# Nanobody design against a halobacterial output domain protein

The target is a halobacterial output domain-containing protein from the Rhizobium/Agrobacterium group.

Target sequence: MINPREQVISCFNERGSVVTIIKAMRKPDPDAVDEAPLTVIYYTVDGYLVELLPDGNFEIVLTREKLTRAK

Starting nanobody, numbered sequentially along the chain: QVQLQQSGGGLVQAGGSLRLSCAASGRTSNILMSGWFRQAPGKEREFVGGINFIVNIITYADSVRGRFTISRDDAKATVYLQMNSLKPEDTAVYYCATVARVLDGGKYVYKPIWGQGTQVTVSS

This is the structural model for those sequences.
Amino acid sequence: MINPREQVISCFNERGSVVTIIKAMRKPDPDAVDEAPLTVIYYTVDGYLVELLPDGNFEIVLTREKLTRAK
Amino acid sequence: QVQLQQSGGGLVQAGGSLRLSCAASGRTSNILMSGWFRQAPGKEREFVGGINFIVNIITYADSVRGRFTISRDDAKATVYLQMNSLKPEDTAVYYCATVARVLDGGKYVYKPIWGQGTQVTVSS
Repeated sequence: MINPREQVISCFNERGSVVTIIKAMRKPDPDAVDEAPLTVIYYTVDGYLVELLPDGNFEIVLTREKLTRAK
Repeated sequence: QVQLQQSGGGLVQAGGSLRLSCAASGRTSNILMSGWFRQAPGKEREFVGGINFIVNIITYADSVRGRFTISRDDAKATVYLQMNSLKPEDTAVYYCATVARVLDGGKYVYKPIWGQGTQVTVSS
């Protein structure tokens, strides 16, 4: 069964290689009440946590490497 | 607030093994990932490997794949880096890092925290 909460986003890293990002919905933290709204978390298929930037591109949180959304 | 304490490291001959530890204290339940980085003299800090706790994905740099293993002990809030088949080029200061998701002014932000570093020296 396909998970309708997950989306795939294609990006390019600073070297021009394709990086695939998963957009997922998760509880905001494990201590949040069960009724709390889900929030968006982004990570690469390799498991790197990424952050959506105000310009619509992404950044890998631990390395600060920029990821440019593919058209 | 999360604090990290690293342990392990030291001097070892090529082909040997070491295990590094990274123990988290404070509010550890909102840690989303941990990673290991290293920095040799005169070089930039490089990623070694990491674990994403949300989806349980472990990733390694190509230079260490097959030789290093990341594991965890959730009861101790500790992440380990088992380093086998060590080479002189693995000589570096090793850092662990975590990313916590914290609420700041009604908005969730990511807060990276770094350990103090530990020296690993591999003699030929």

Every structure and every effect on binding described here is a computational prediction, not a measurement.

## 1. T59V

Q: What does T59V, which swaps a hydroxyl for a methyl group in the binder's CDR2, do to the starting design?

A: Predicted affinity stays about the same. T59 lies against target D46 and hydrogen-bonds to its backbone. Valine loses that bond but touches both D46 and target Y48, which may compensate. The starting design remains the parent, the best design so far and the basis of the next variant.

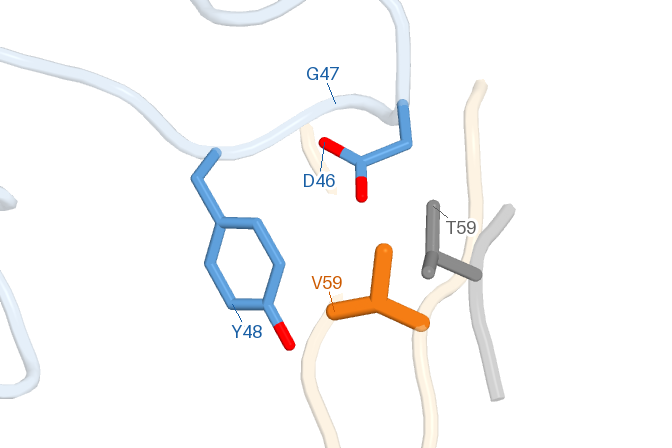
T59V beside target D46, G47 and Y48, with the old side chain in gray, the new one in orange and target residues in blue. Each close-up shows one of several predicted models, with close polar atoms joined by dashes; only those that persist from model to model count as bonds in the text.

## 2. L32M

Q: How does L32M, a more flexible hydrophobic side chain in CDR1, compare with the parent?

A: The two perform alike in silico. Methionine keeps the leucine's contact with target L49 and reaches target P28, while binder I57 settles against target Y43. The added packing brings no clear benefit, so L32 stays.

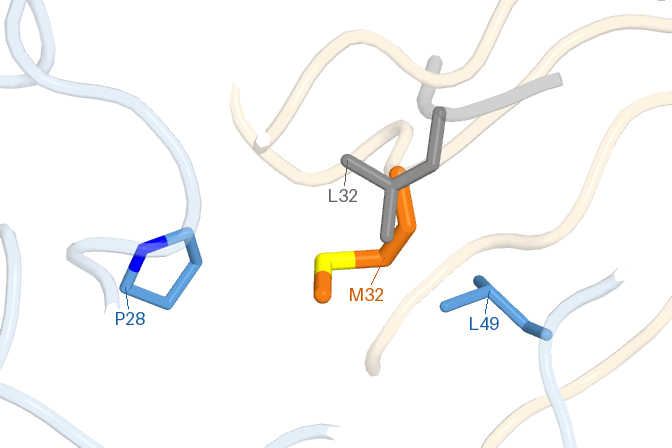
L32M with target P28 and L49.

## 3. V55Y

Q: What happens when V55Y puts an aromatic ring in CDR2?

A: Predicted affinity decreases. V55 rests against target Y43, whereas the tyrosine variant cannot be placed reliably on the target. The ring may be too bulky for this spot, though there are no trustworthy new contacts to confirm that. V55 is kept.

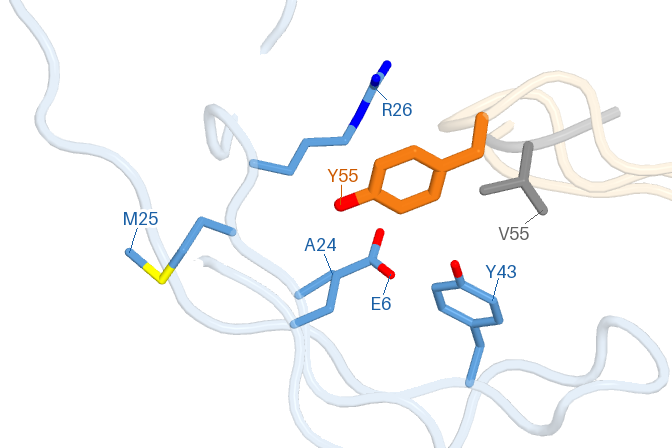
V55Y amid target residues including A24, R26 and Y43.

## 4. R27Y

Q: R27Y removes a positive charge from CDR1. How does the calculation respond?

A: It shows no real preference. R27 forms salt bridges with target D29 and D31, while tyrosine only grazes D29. Those bridges seem to add little, as is common for charge pairs that compete with water. The parent stands.

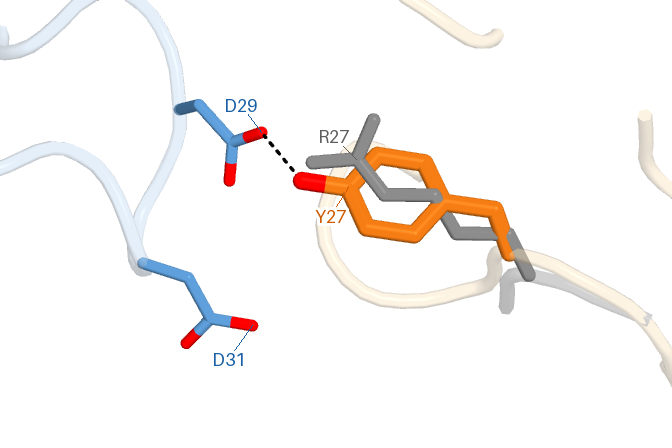
R27Y near target D29 and D31.

## 5. L32T+N52H

Q: How does the design fare with L32T+N52H, one change in CDR1 and one in CDR2?

A: It underperforms in silico. In the parent, L32 touches target L49, and N52 sits against target G47, hydrogen-bonding to its backbone. The variant has no dependable binding geometry, and the loss cannot be assigned to either change alone. Neither is carried forward.

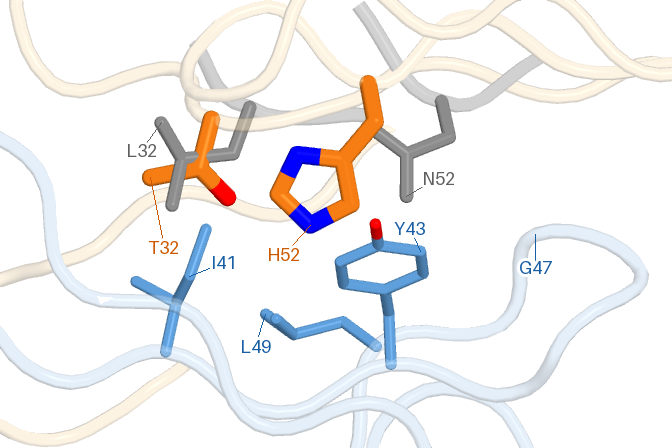
L32T+N52H with target I41, Y43, G47 and L49.

## 6. N52T+I57L

Q: What follows from N52T+I57L, both in CDR2?

A: Predicted affinity is essentially unchanged. T52 only brushes target G47, without the asparagine's hydrogen bond. I57 had a marginal contact with target V45, whereas L57 leans on target Y43.

Elsewhere, binder I54 and R101 meet target L38, R101 loses its hydrogen bond to target T39, and binder Y108 moves from target P28 to A36. Gains and losses appear to cancel, and the parent is retained.

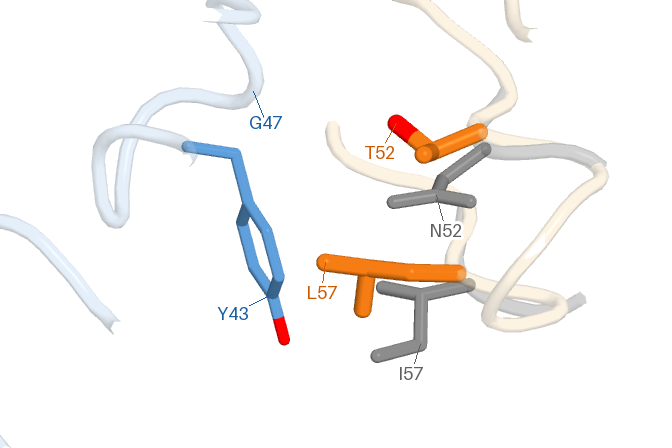
N52T+I57L with target Y43 and G47, the old binder superimposed on the new pose.

## 7. N52T

Q: What does N52T do on its own?

A: It is level with the parent in silico. The binder shifts, and threonine hydrogen-bonds to the backbone of target G47, though without the asparagine's packing. Binder I57 gains contact with target Y43, and Y108 again trades target P28 for A36. Another small, neutral polar residue can apparently serve here, but N52 stays.

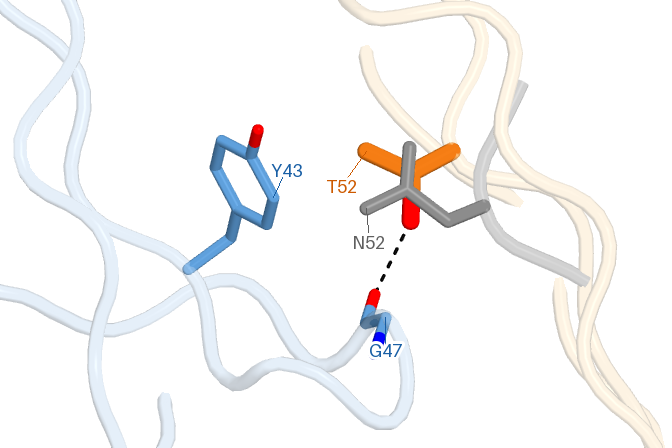
N52T beside target Y43 and G47.

## 8. R101L

Q: R101L replaces a charged CDR3 residue with a hydrophobic one. What is the result?

A: Predicted affinity increases. The arginine's hydrogen bond to target T39 gives way to leucine packing against target P28 and I41. Binder S29 also gains a hydrogen bond to target D29, binder Y110 gains one to the backbone of target Y42, and binder I54 meets target Y43.

A nonpolar side chain probably suits the proline and isoleucine better, and avoids the cost of stripping water from a charge. This variant becomes the parent.

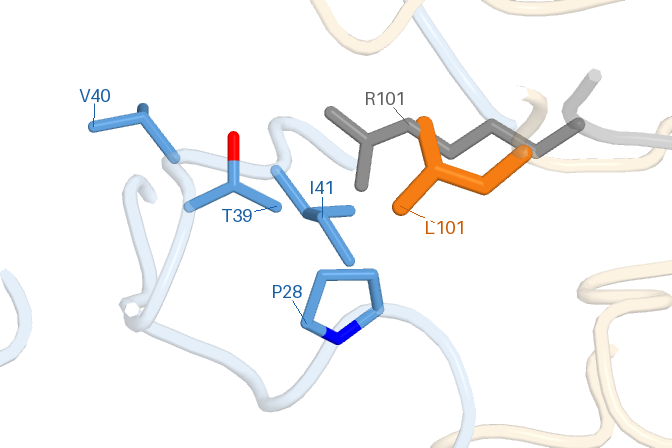
R101L with target P28, T39, V40 and I41.

## 9. R27N+L32F

Q: On the new parent, what is the effect of R27N+L32F in CDR1?

A: The pair is disfavored by the calculation. The parent's R27 forms a salt bridge with target D29, and its L32 fits against target I41 and L49. No convincing pose emerges for the variant. Since losing the arginine is tolerated in variant 4, the bulky phenylalanine is a plausible cause, but it is not tested alone. Both changes are dropped.

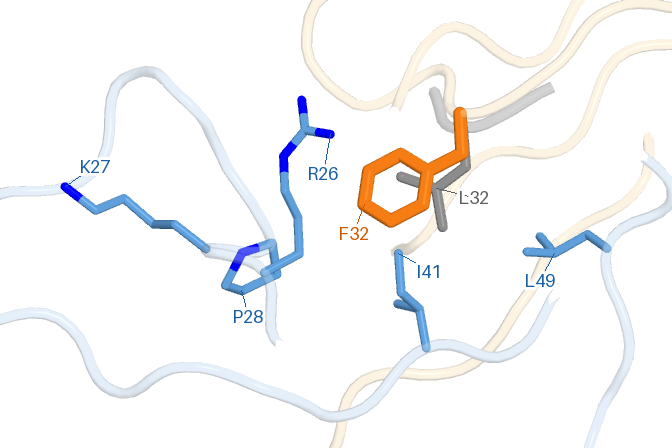
L32F among target residues including R26, P28, I41 and L49.

## 10. I54L+T59D

Q: I54L+T59D reshapes one CDR2 side chain and makes another acidic. How does it compare?

A: It outperforms the parent in silico. Position 54 moves from target Y43 to target R26 and I41. D59 keeps the threonine's packing against target Y48 and hydrogen-bonds to that tyrosine instead of the backbone of target D46.

The new carboxylate lies near the negative charge of D46, so the new bond, the repacking or both presumably outweigh any repulsion. Their contributions cannot be separated, and both changes join R101L in the parent.

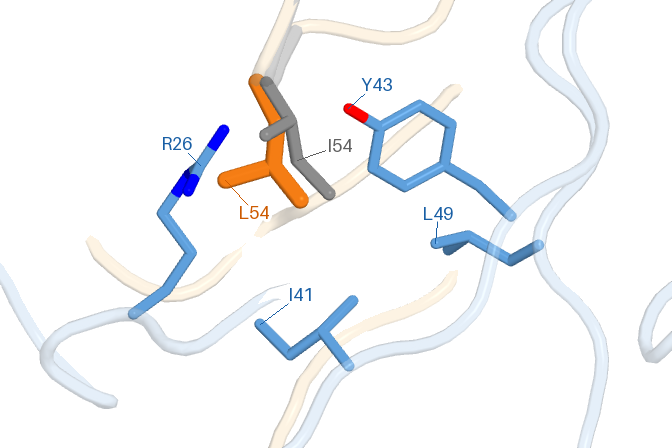
I54L with target R26, I41, Y43 and L49.

## 11. N52D

Q: N52D preserves the shape of a CDR2 side chain while adding a charge. What happens?

A: Predicted affinity decreases sharply. N52 nestles against target G47 and hydrogen-bonds to its backbone, but with aspartate the binder finds no reliable placement. Asparagine and the tolerated threonine can both donate a hydrogen bond from the side chain, which charged aspartate cannot. That difference, perhaps with repulsion from nearby target D46, could explain the loss. N52 is kept.

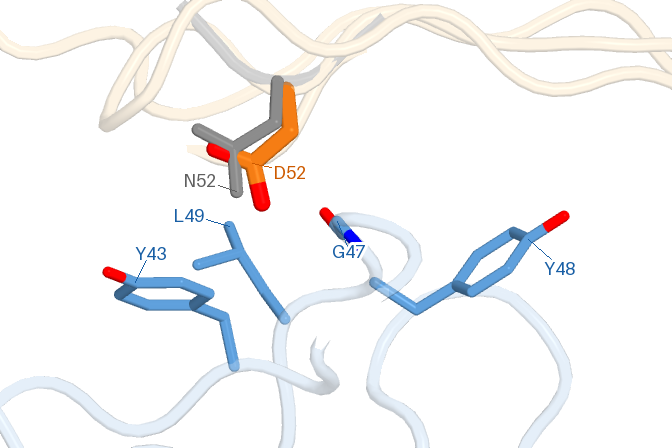
N52D superimposed on the parent's pose, with target Y43, G47, Y48 and L49.

## 12. L103K

Q: What does L103K, a new positive charge in CDR3, do?

A: Predicted affinity hardly moves. Neither leucine nor lysine makes a lasting contact with the target, which probably explains why such different chemistry is tolerated. The change is not adopted.

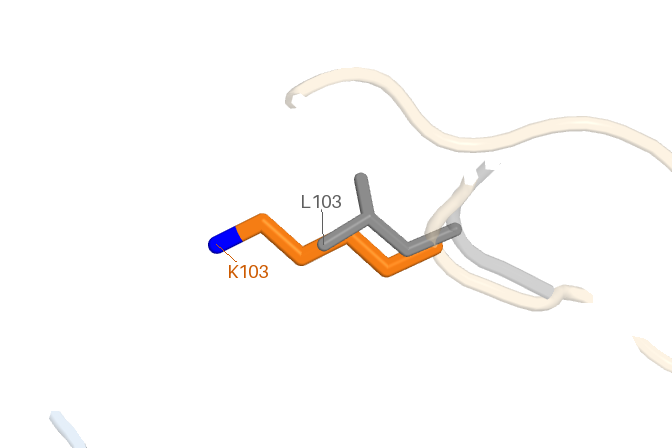
L103K, with no target residue near enough to be drawn.

## 13. V55W

Q: How does the calculation treat V55W, a tryptophan in CDR2?

A: The change is disfavored. Tryptophan keeps the valine's contact with target Y43 and extends to target A24, so lost packing is not an evident cause. Taken with V55Y, the result suggests that a large ring fits poorly here even when it reaches more of the target. V55 stays.

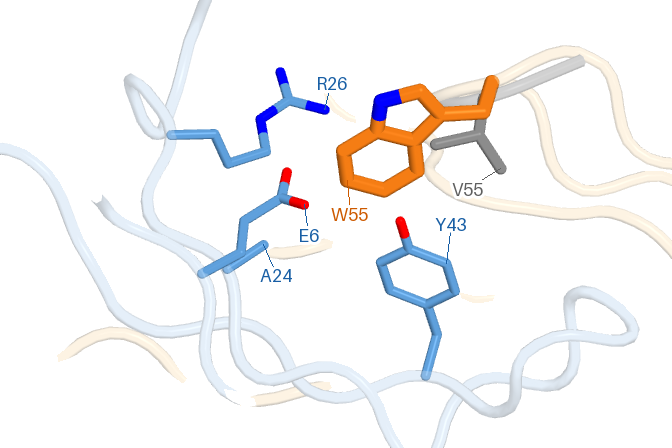
V55W with target E6, A24, R26 and Y43.

## 14. L32D

Q: L32D turns a hydrophobic CDR1 residue into an acidic one. How does it fare?

A: It is favored by the calculation. Where leucine touched target L49, aspartate lies against target R26 and forms a salt bridge with it. Binder L101 gains contact with target R26 and A36. Binder R27 gives up its salt bridge to target D29 and meets D34, while binder S29 lets go of target D29 and D31.

Pairing with R26 is the likely advantage, since the methionine, threonine and phenylalanine tried here offer no negative charge. L32D enters the parent.

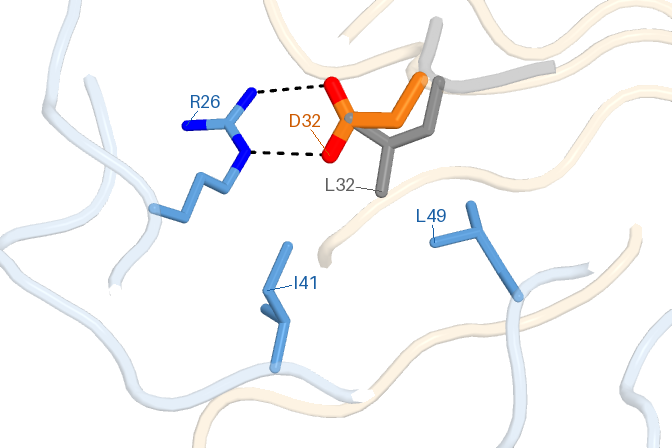
L32D with target R26, I41 and L49.

## 15. N56D+L101N

Q: What comes of N56D+L101N, spanning CDR2 and CDR3?

A: The variant underperforms by a wide margin in silico. Position 56 has no stable contact before or after. L101 lies against target R26, A36 and T39, whereas N101 touches target L38 instead. Packing also disappears between binder R27 and target D34, binder D32 and target R26, and binder Y110 and target I41.

The contacts point toward the loss of leucine, although the added charge at 56 may contribute. Both changes are discarded.

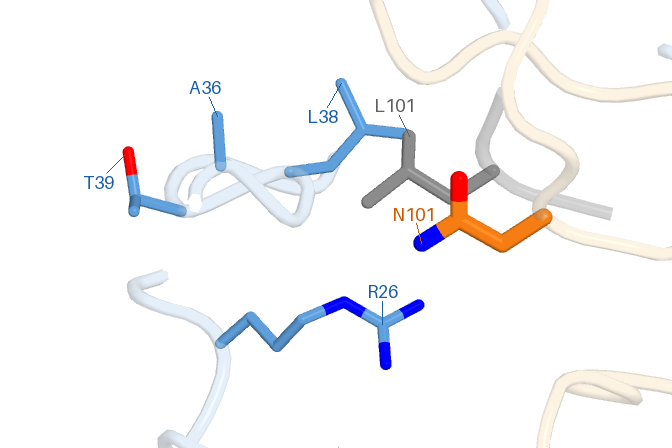
L101N with target R26, A36, L38 and T39.

## 16. N30S

Q: What is the effect of N30S, a smaller polar residue in CDR1?

A: The calculation rates it about equal to the parent. Asparagine and serine each only skim target R26, so there seems to be little to gain or lose. N30 remains.

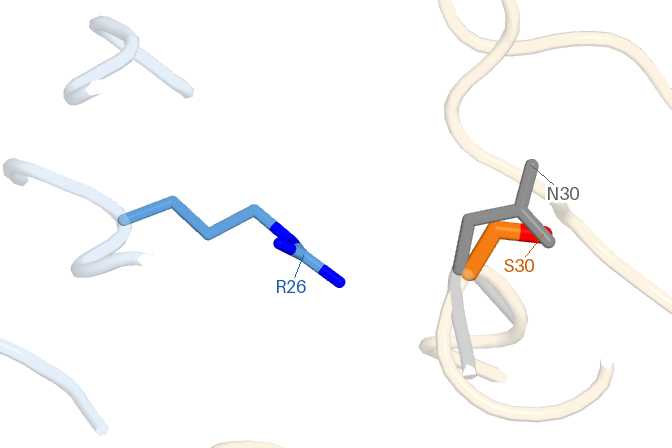
N30S near target R26.

## 17. V55F

Q: How does V55F, an aromatic ring with no polar group, perform in CDR2?

A: Predicted affinity decreases. Phenylalanine contacts target Y43 just as valine does, so the contacts alone do not explain the result. With tyrosine and tryptophan also disfavored, size or shape is the likely common factor. The parent keeps its valine.

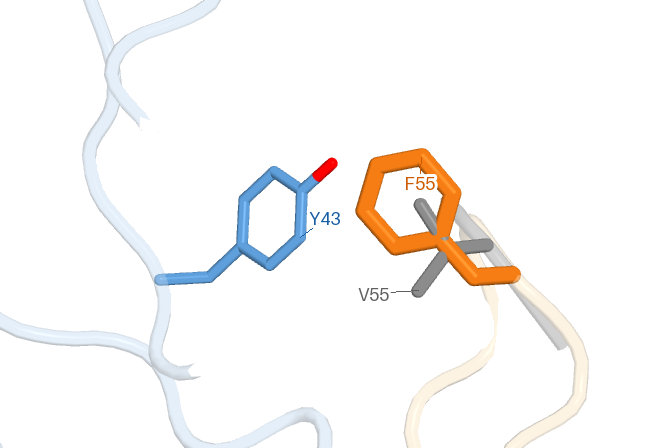
V55F beside target Y43.

## 18. S34L

Q: S34L enlarges a small CDR1 residue and makes it hydrophobic. What follows?

A: It underperforms in silico. Serine lightly touches target L62, while leucine makes no consistent contact. In CDR3, Y110 loses its packing and backbone hydrogen bond with target E51, and P112 parts from target V61. The larger side chain may act indirectly by displacing that loop. S34 is retained.

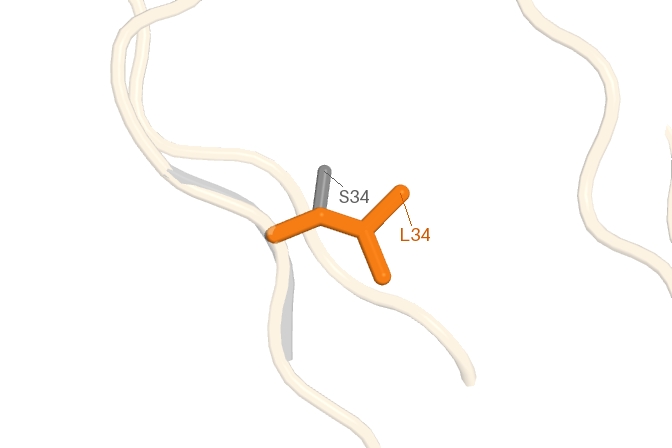
S34L, with no target residue within drawing range.

## 19. N30S+K107R

Q: How does N30S+K107R, a pair of conservative changes in CDR1 and CDR3, compare with the parent?

A: Predicted affinity is much the same. Position 30 still only grazes target R26, and neither lysine nor arginine at 107 holds a contact with the target. Binder R27 loses its packing against target D34 at no apparent cost. The parent is unchanged.

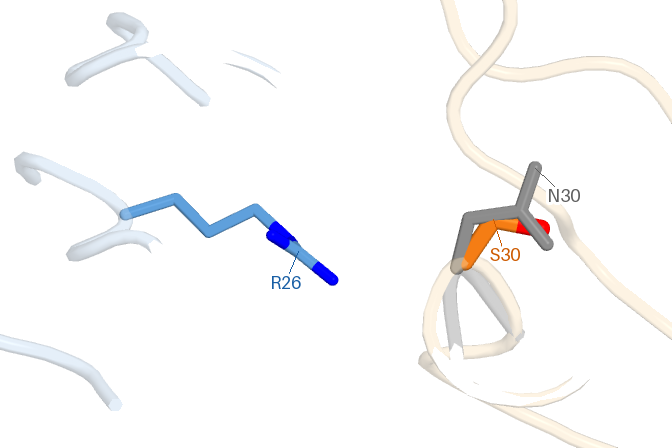
N30S from the paired variant, with target R26.

## The resulting design

The best design is variant 14, which carries L32D+I54L+T59D+R101L and far outperforms the starting nanobody in silico. Its interface is modelled with confidence.

Final sequence: QVQLQQSGGGLVQAGGSLRLSCAASGRTSNIDMSGWFRQAPGKEREFVGGINFLVNIIDYADSVRGRFTISRDDAKATVYLQMNSLKPEDTAVYYCATVALVLDGGKYVYKPIWGQGTQVTVSS

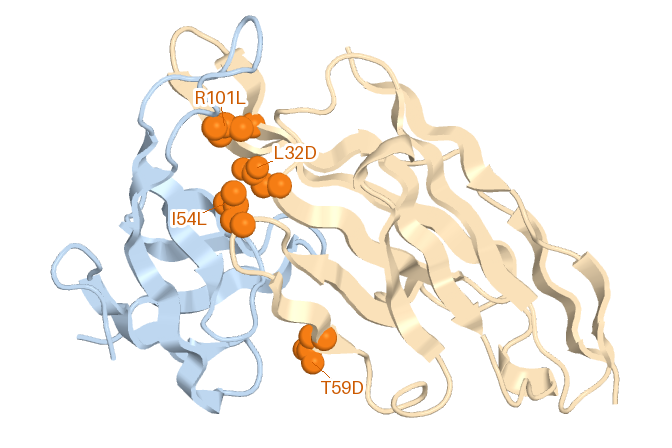
The whole final complex, with the target in pale blue, the binder in pale orange and side chains that differ from the start as orange spheres.

## What the predictions favor

The modelled interface rests on a hydrophobic patch formed by target Y48, L49, V61 and L62, covered by binder M33, V99, Y110 and P112 together with framework F37 and F47. Y110 also makes a backbone hydrogen bond with target E51, and binder Y108 lies against target A36 and P37. None of these binder positions is varied, so their importance is inferred from contacts.

Around that patch, the predictions favor leucine at binder position 101, against target R26, A36 and T39, and aspartate at 32, paired with R26. Position 52 suits a small, neutral hydrogen-bond donor facing target G47, and position 55 suits a compact valine against target Y43. Binder L54 and D59 are favored as a pair, although in the final model only D59 keeps a clear contact, hydrogen-bonding to target Y48.

The calculation disfavors aromatic rings at 55, aspartate at 52, leucine at 34 and the pairs L32T+N52H, R27N+L32F and N56D+L101N. The changes tried at binder positions 30, 103 and 107, which scarcely reach the target, leave predicted affinity about where it is.